# Antibody substitutions against RNA polymerase subunit omega

Target, Fusobacteriaceae DNA-directed RNA polymerase subunit omega: MKKGITYDELLDKIPNKYVLATVAGKRCREIESGSESLVKGLKKDTNVQKTFREILSDKIGYDIQETTGE

Starting antibody Fv, each chain numbered sequentially: VH: EVQLVESGGGLVQPGGSLRLSCAASGYTFTSYFMHWVRQAPGKGLEWVGMIDPYDDDTRFNPNFKDRFTISADTSKNTAYLQMNSLRAEDTAVYYCATSNVYTYYIDYWGQGTLVTVSS VL: DIQMTQSPSSLSASVGDRVTITCKSSQSLSYRGFGNNYLAWYQQKPGKAPKLLIYWVSRLQSGVPSRFSGSGSGTDFTLTISSLQPEDFATYYCQQHYNLRLTFGQGTKVEIK

Backbone model:
């Protein structure tokens, strides 16, 4: 299991940094509110790291229009 | 070649306990999740739980959480299923099986070991 | 938990027939309806362990014949065998691999007519 997560790896999955930040922020708040993580990372992972691993595992889809504004 | 060999199955009385073993070979034990899946006679597949041998973290089907535990010994490349307070409905073939750490479809299955719970 | 329901429970078919098995999930197997869908199919013969056929809805596992195919999205998924062979008489299970609470369909038995 990879311990580190890089910004470049995340951008490979979501190649727009504003979309990435919005998707990750929204998903992280869902996990903080009690949603179960879709992946098992490491025991010490924060909710932000859990979100990043979900993105790296292709578990989090998004719609650009819904994500970039209303 | 990847091999998973379950052992420890047998006949046990209701209320009893049993520990199943899954000996793994042919791959890096700590790089994959190990699952336990059971199948009652003539019935479908039911996920029991899993362990990440890298950090001993586990996940369980809630139906088993209070009675079953999963552990691993990385020095022996072996995972274990400890079953306590066994009931007749726990009668099944128990498989160990692997998944990668990114998606949770199951790549390799052992041949299974039969657990029979009866008086 | 994500409940998986297969239909039919069993079917009879002849060698050469086209066989279709459906699997329905109680919730979408993708995040908010976007992106990838996470469904696998397994084949199990009597007295044997299951064998992976398909993952990510439509990706064939190495060594699986091309007569097997998968399709679907959201909550509705299909396994198709385009020309049934004698070795395909088995029980088939779908499984969601979207989250770590793995759940399987109840199985579909394909029998020789």
């Amino acid at each position: 299991m990879k311990k580190g997560i890089t910004y470049d790896e995340l951008l490979d999955k979501i190649p727009n940094k504003y979309v990435l930040a919005t998707v990750a922020g929204k998903r992280c708040r869902e996990i903080e509110s009690g949603s179960e993580s879709l992946v098992k990372g490491l025991k010490k992972d924060t909710n932000v790291q859990k979100t990043f691993r979900e993105i790296l595992s292709d578990k989090i889809g998004y719609d650009i229009q819904e994500t970039t504004g209303e | 070649e990847v091999q998973l060999v379950e052992s420890g199955g047998g006949l046990v009385q209701p209320g009893g306990s049993l520990r199943l073993s899954c000996a793994a070979s042919g791959y890096t034990f700590t790089s994959y999740f190990m699952h336990w899946v059971r199948q009652a006679p003539g019935k479908g597949l039911e996920w029991v739980g899993m362990i990440d041998p890298y950090d001993d973290d586990t996940r369980f089907n809630p139906n088993f959480k209070d009675r079953f535990t999963i552990s691993a010994d990385t020095s022996k490349n072996t995972a274990y299923l400890q079953m306590n307070s066994l009931r007749a409905e726990d009668t099944a073939v128990y498989y160990c099986a692997t998944s990668n750490v990114y998606t949770y479809y199951i790549d390799y299955w052992g041949q299974g070991t039969l657990v029979t719970v009866s008086s | 938990d994500i409940q998986m329901t297969q239909s039919p429970s069993s079917l009879s078919a002849s060698v050469g027939d086209r066989v279709t098995i459906t699997c329905k999930s109680s919730q979408s197997l993708s995040y908010r309806g976007f992106g990838n869908n996470y469904l696998a199919w397994y084949q199990q013969k009597p007295g044997k362990a299951p064998k992976l056929l398909i993952y990510w809805v439509s990706r064939l596992q190495s060594g699986v014949p091309s007569r097997f195919s998968g399709s679907g999205s959201g909550t509705d998924f299909t396994l198709t065998i385009s020309s049934l062979q004698p070795e395909d008489f088995a029980t088939y299970y779908c499984q969601q691999h979207y989250n770590l609470r793995l759940t399987f369909g109840q199985g579909t038995k394909v029998e020789i007519k």

All structures and binding changes here are computed predictions, not observations.

## Light-chain Gly35 to Arg and Asn36 to Gln

Q: How is this candidate expected to bind relative to its parent, the starting design?

A: Likely more weakly. The original CDR-L1 residues only graze target Gly61 and Asp58, respectively. The candidate has no reliable pose, and such slight contacts do not explain why.

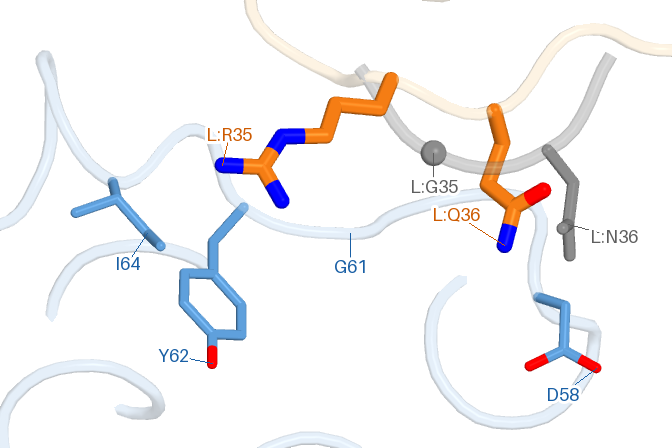
Light-chain Gly35 to Arg and Asn36 to Gln near target Asp58 and Gly61, with old side chains gray, new ones orange and target residues blue. Dashes in these pictures mark polar contacts in a single prediction; the text counts only contacts that most of the models share.

## Heavy-chain Tyr104 to Glu and light-chain Tyr98 to Phe

Q: Is this a stronger or weaker predicted binder?

A: Stronger, and it becomes the parent. In CDR-H3, Tyr104 packs against target Val39 and hydrogen-bonds to the Lys40 backbone; Glu instead forms a salt bridge with target Lys59. In CDR-L3, Phe98 preserves the tyrosine's contacts with target Leu38 and Lys59. Light-chain Leu100 gains target Leu38 and Val39, while light-chain Asn99 loses Leu38. The charge pairing plausibly helps, but neither substitution is isolated.

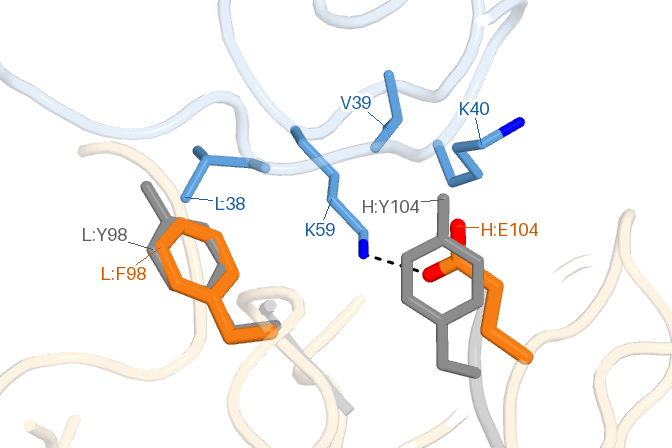
Heavy-chain Tyr104 to Glu and light-chain Tyr98 to Phe, with target Leu38, Val39, Lys40 and Lys59.

## Light-chain His97 to Tyr

Q: Does predicted binding survive intact?

A: No, it weakens. His97 in CDR-L3 hydrogen-bonds through its backbone to target Lys59, and the candidate cannot be placed confidently. Tyrosine has the same backbone, so this contact leaves the loss unexplained.

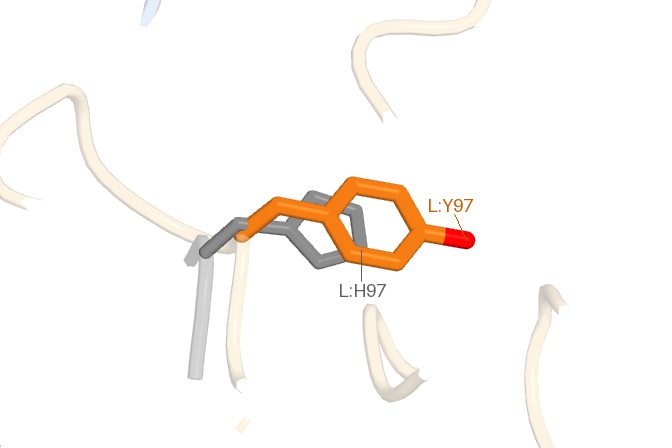
Light-chain His97 to Tyr, with no target residue close enough to draw.

## Light-chain Arg32 to Lys

Q: Does this push modelled affinity up or down?

A: Neither, it seems, and the parent stays. Arg32 in CDR-L1 pairs with target Glu66 but sits near positively charged target Lys26. Lysine makes no lasting contact, so the lost attraction and repulsion may cancel.

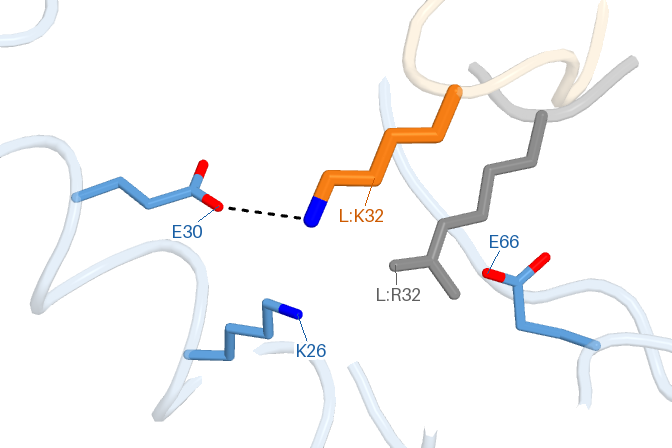
Light-chain Arg32 to Lys, with target Lys26, Glu30 and Glu66.

## Heavy-chain Asp55 to Asn and Glu104 to Leu

Q: Keep or toss, on predicted binding?

A: Toss; it worsens greatly. Asp55 in CDR-H2 forms a salt bridge with target Lys40, packs against Lys43 and hydrogen-bonds to its backbone. Glu104 pairs with target Lys59. Neutralizing both acids may be why no dependable pose emerges.

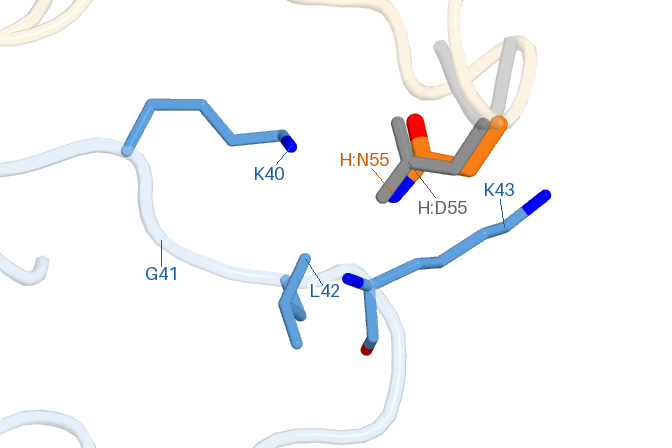
Heavy-chain Asp55 to Asn, overlaid on the parent's pose, with target Lys40 and Lys43.

## Light-chain Tyr38 to Phe and His97 to Tyr

Q: Would this candidate be expected to bind better or worse?

A: About the same, so the parent stays. Phe38 in CDR-L1 loses the tyrosine's hydrogen bond to the target Ser57 backbone but still packs against Lys59. Tyr97 retains the backbone bond to target Lys59. The hydroxyl at 38 appears dispensable here.

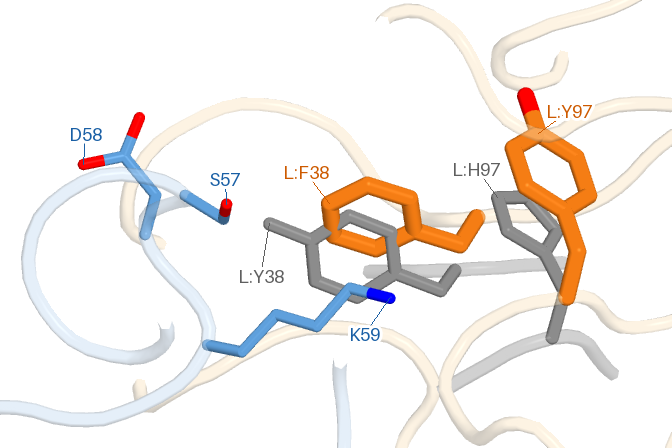
Light-chain Tyr38 to Phe and His97 to Tyr, with target Ser57, Asp58 and Lys59.

## Heavy-chain Asp57 to Arg and Glu104 to Leu

Q: What is the expected binding relative to the parent?

A: Likely much weaker, with no trustworthy pose. Asp57 in CDR-H2 lies against target Lys40 and Lys43, which could repel arginine. Leu104 also cannot form the salt bridge to target Lys59, so either substitution could be responsible.

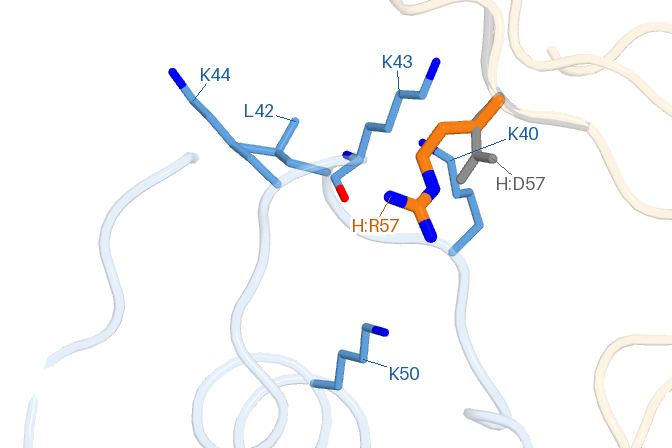
Heavy-chain Asp57 to Arg, overlaid on the parent's pose, with target Lys40, Lys43 and Lys44.

## Heavy-chain Asp57 to Asn

Q: Does this alone make a stronger or weaker predicted binder?

A: Far weaker. Asp57 packs against target Lys40 and Lys43, whereas the similarly sized asparagine yields no reliable pose. An amide may fit poorly there, but the contacts do not explain so large a loss.

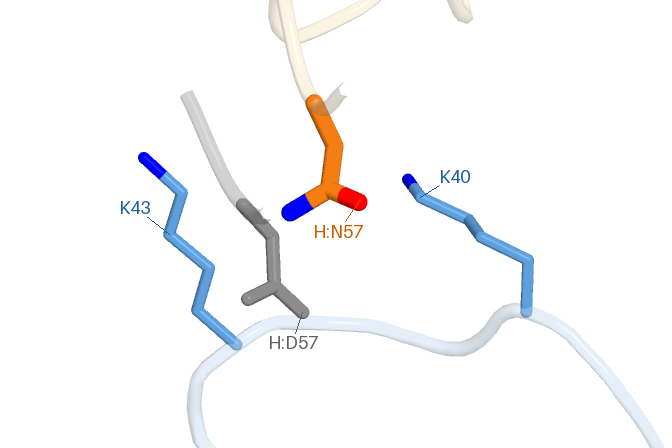
Heavy-chain Asp57 to Asn, with target Lys40 and Lys43.

## Heavy-chain Asp55 to Trp and light-chain Arg32 to Tyr

Q: Does modelled binding survive this pair?

A: No, it weakens sharply, and the pose becomes uncertain. The aromatics cannot replace the salt bridges from Asp55 to target Lys40 and Arg32 to target Glu66. Since Lys32 gives up its bridge harmlessly, Trp55 is the likelier cause, though unproven.

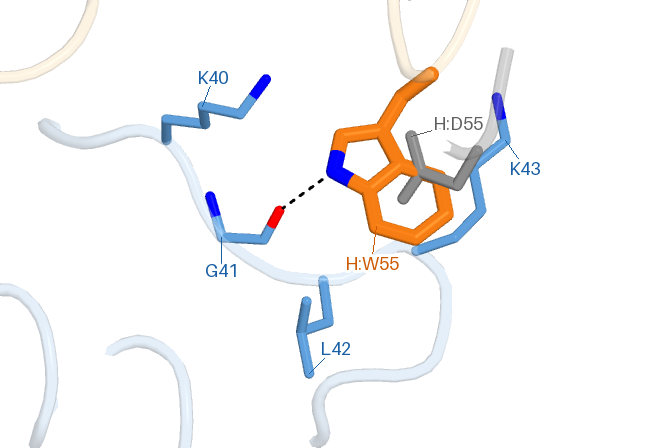
Heavy-chain Asp55 to Trp, with target Lys40, Leu42 and Lys43.

## Heavy-chain Asp57 to Gly and light-chain Tyr38 to Phe

Q: Does predicted affinity go up or down?

A: Up, making this the parent. Gly57 only brushes target Lys40 and Lys43, while heavy-chain Asp55 gains a backbone hydrogen bond to Lys43. Phe38 loses the bond to target Ser57 but packs against Asp58 as well as Lys59, and light-chain Trp56 also reaches Asp58. Glycine may let CDR-H2 settle better, though neither substitution earns sole credit.

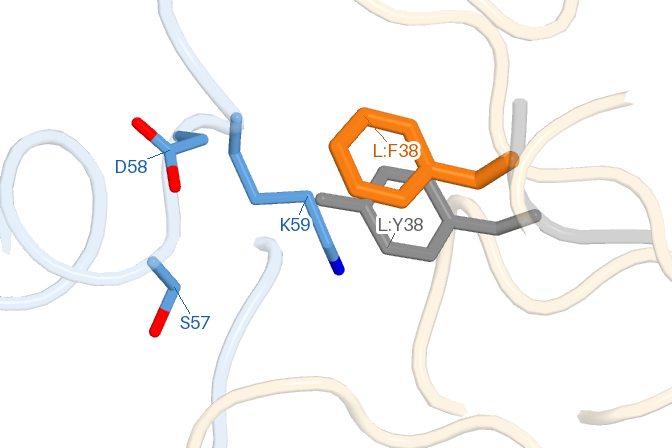
Light-chain Tyr38 to Phe, with target Ser57, Asp58 and Lys59.

## Heavy-chain Glu104 to Leu

Q: Keep or toss this substitution alone, by expected binding?

A: Toss; the predicted loss is large, and no credible pose remains. Leucine can supply neither glutamate's salt bridge to target Lys59 nor the original tyrosine's hydrogen bond, suggesting this position needs a polar group.

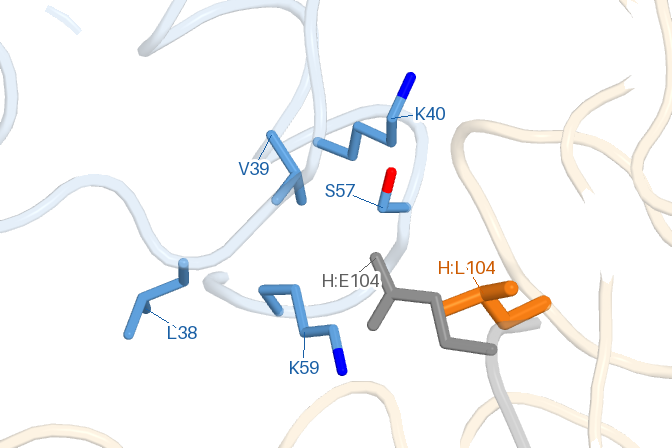
Heavy-chain Glu104 to Leu, with target Val39, Lys40 and Lys59.

## Light-chain Tyr31 to Ala

Q: Would the modelled antibody bind better or worse?

A: Much worse. Tyr31 in CDR-L1 packs against target Arg27, Glu30 and Ile60 and hydrogen-bonds to Glu30. With alanine the pose is unresolved, probably because a methyl group replaces neither ring nor hydroxyl.

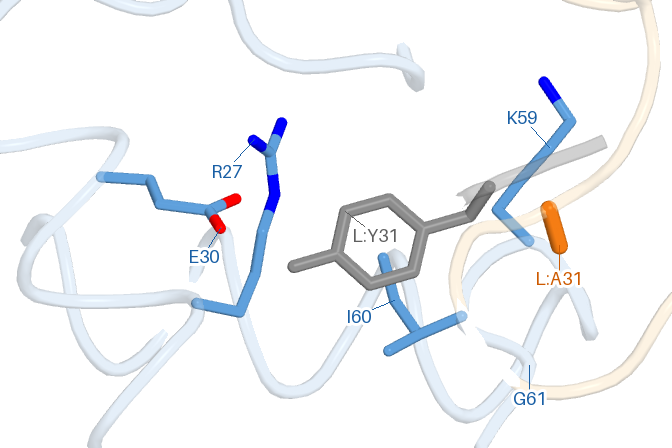
Light-chain Tyr31 to Ala, overlaid on the parent's pose, with target Arg27, Glu30 and Ile60.

## Light-chain Asn36 to Arg

Q: How should predicted binding compare with the parent's?

A: Likely improved, and this becomes the parent. Asn36 scarcely reaches target Asp58; arginine packs against it and forms a salt bridge, while light-chain Trp56 loses that contact. Length combined with positive charge probably explains the gain.

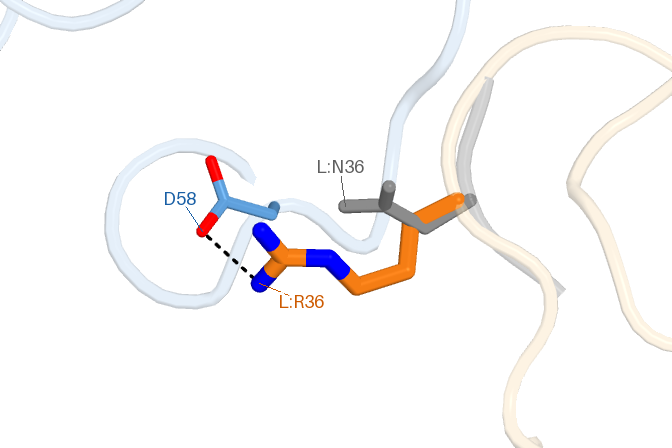
Light-chain Asn36 to Arg, with target Asp58.

## Heavy-chain Asn100 to Asp and light-chain Tyr31 to Ala

Q: Is the computed binding stronger or weaker?

A: Far weaker. Neither residue at 100 in CDR-H3 touches the target consistently. Ala31 meets target Lys59 instead of Arg27, Glu30 and Ile60, and light-chain Phe34 loses target Asp63. The earlier Ala31 result points to the missing tyrosine.

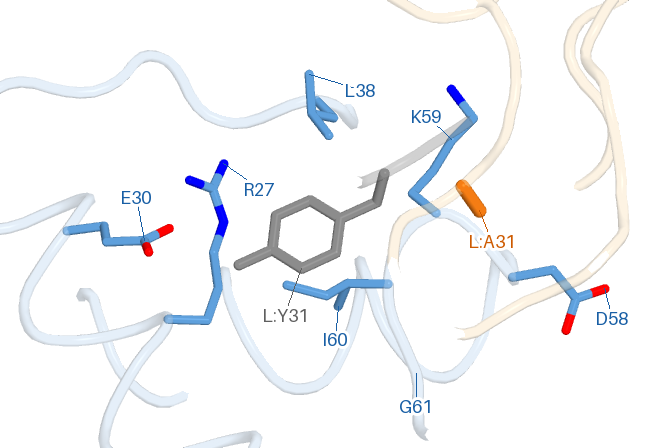
Light-chain Tyr31 to Ala, with target Arg27, Glu30, Lys59 and Ile60.

## Light-chain Phe34 to Gln

Q: Does expected binding stay intact?

A: No, it weakens. Phe34 in CDR-L1 covers target Gly61, Tyr62 and Asp63, while glutamine keeps only the first two. A broad ring seems to suit this loop better.

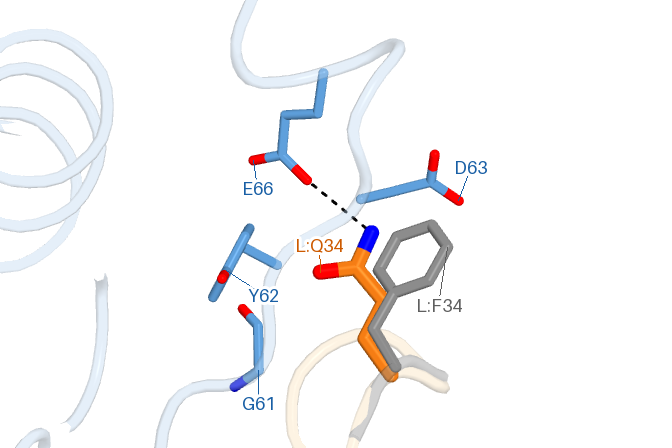
Light-chain Phe34 to Gln, with target Gly61, Tyr62 and Asp63.

## Heavy-chain Asn100 to Asp and light-chain His97 to Tyr

Q: Is predicted affinity pushed up or down?

A: Down. Position 100 still has no stable target contact, and Tyr97 keeps the backbone bond to target Lys59. The contacts offer no explanation, although Tyr97 alone also fares worse in an earlier parent.

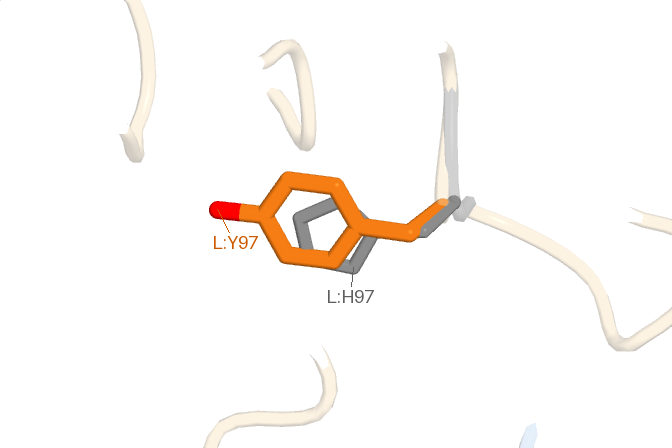
Light-chain His97 to Tyr, with no target residue near enough to show.

## The resulting design

The best design carries heavy-chain Asp57 to Gly and Tyr104 to Glu, with light-chain Asn36 to Arg, Tyr38 to Phe and Tyr98 to Phe. It is predicted to bind far better than the start, with moderate confidence in its interface.

Final sequence: VH: EVQLVESGGGLVQPGGSLRLSCAASGYTFTSYFMHWVRQAPGKGLEWVGMIDPYDDGTRFNPNFKDRFTISADTSKNTAYLQMNSLRAEDTAVYYCATSNVYTEYIDYWGQGTLVTVSS VL: DIQMTQSPSSLSASVGDRVTITCKSSQSLSYRGFGRNFLAWYQQKPGKAPKLLIYWVSRLQSGVPSRFSGSGSGTDFTLTISSLQPEDFATYYCQQHFNLRLTFGQGTKVEIK

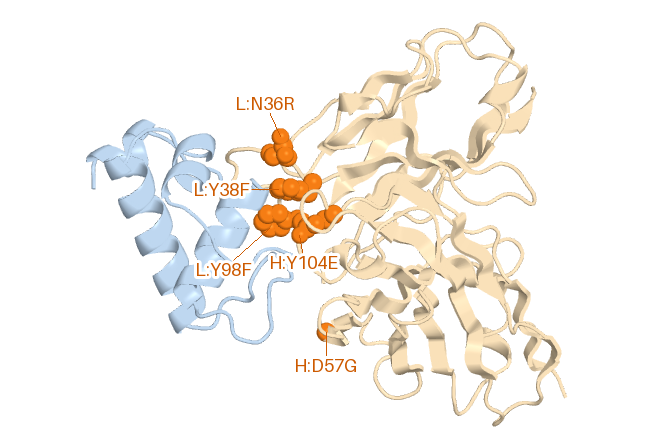
The final complex, with target pale blue, antibody pale orange and substituted side chains as orange spheres.

## What this target wants

The predictions favor complementary charges: heavy-chain Asp52 and Asp55 at target Lys40, heavy-chain Glu104 at target Lys59, and light-chain Arg36 at target Asp58. Light-chain Arg101 also pairs with target Glu36, though it is never varied.

They also favor light-chain aromatics: Tyr31 against target Arg27, Glu30 and Ile60, and Phe34 across target Gly61 to Asp63. Phenylalanine suffices at light-chain 38 and 98, and light-chain 32 tolerates lysine.

The predictions argue against leucine at heavy-chain 104, asparagine at heavy-chain 57, alanine at light-chain 31 and glutamine at light-chain 34. Tyrosine at light-chain 97 never appears in an improved candidate. Replacing heavy-chain Asp55, or putting arginine at heavy-chain 57, looks risky, although both are tested only alongside other substitutions.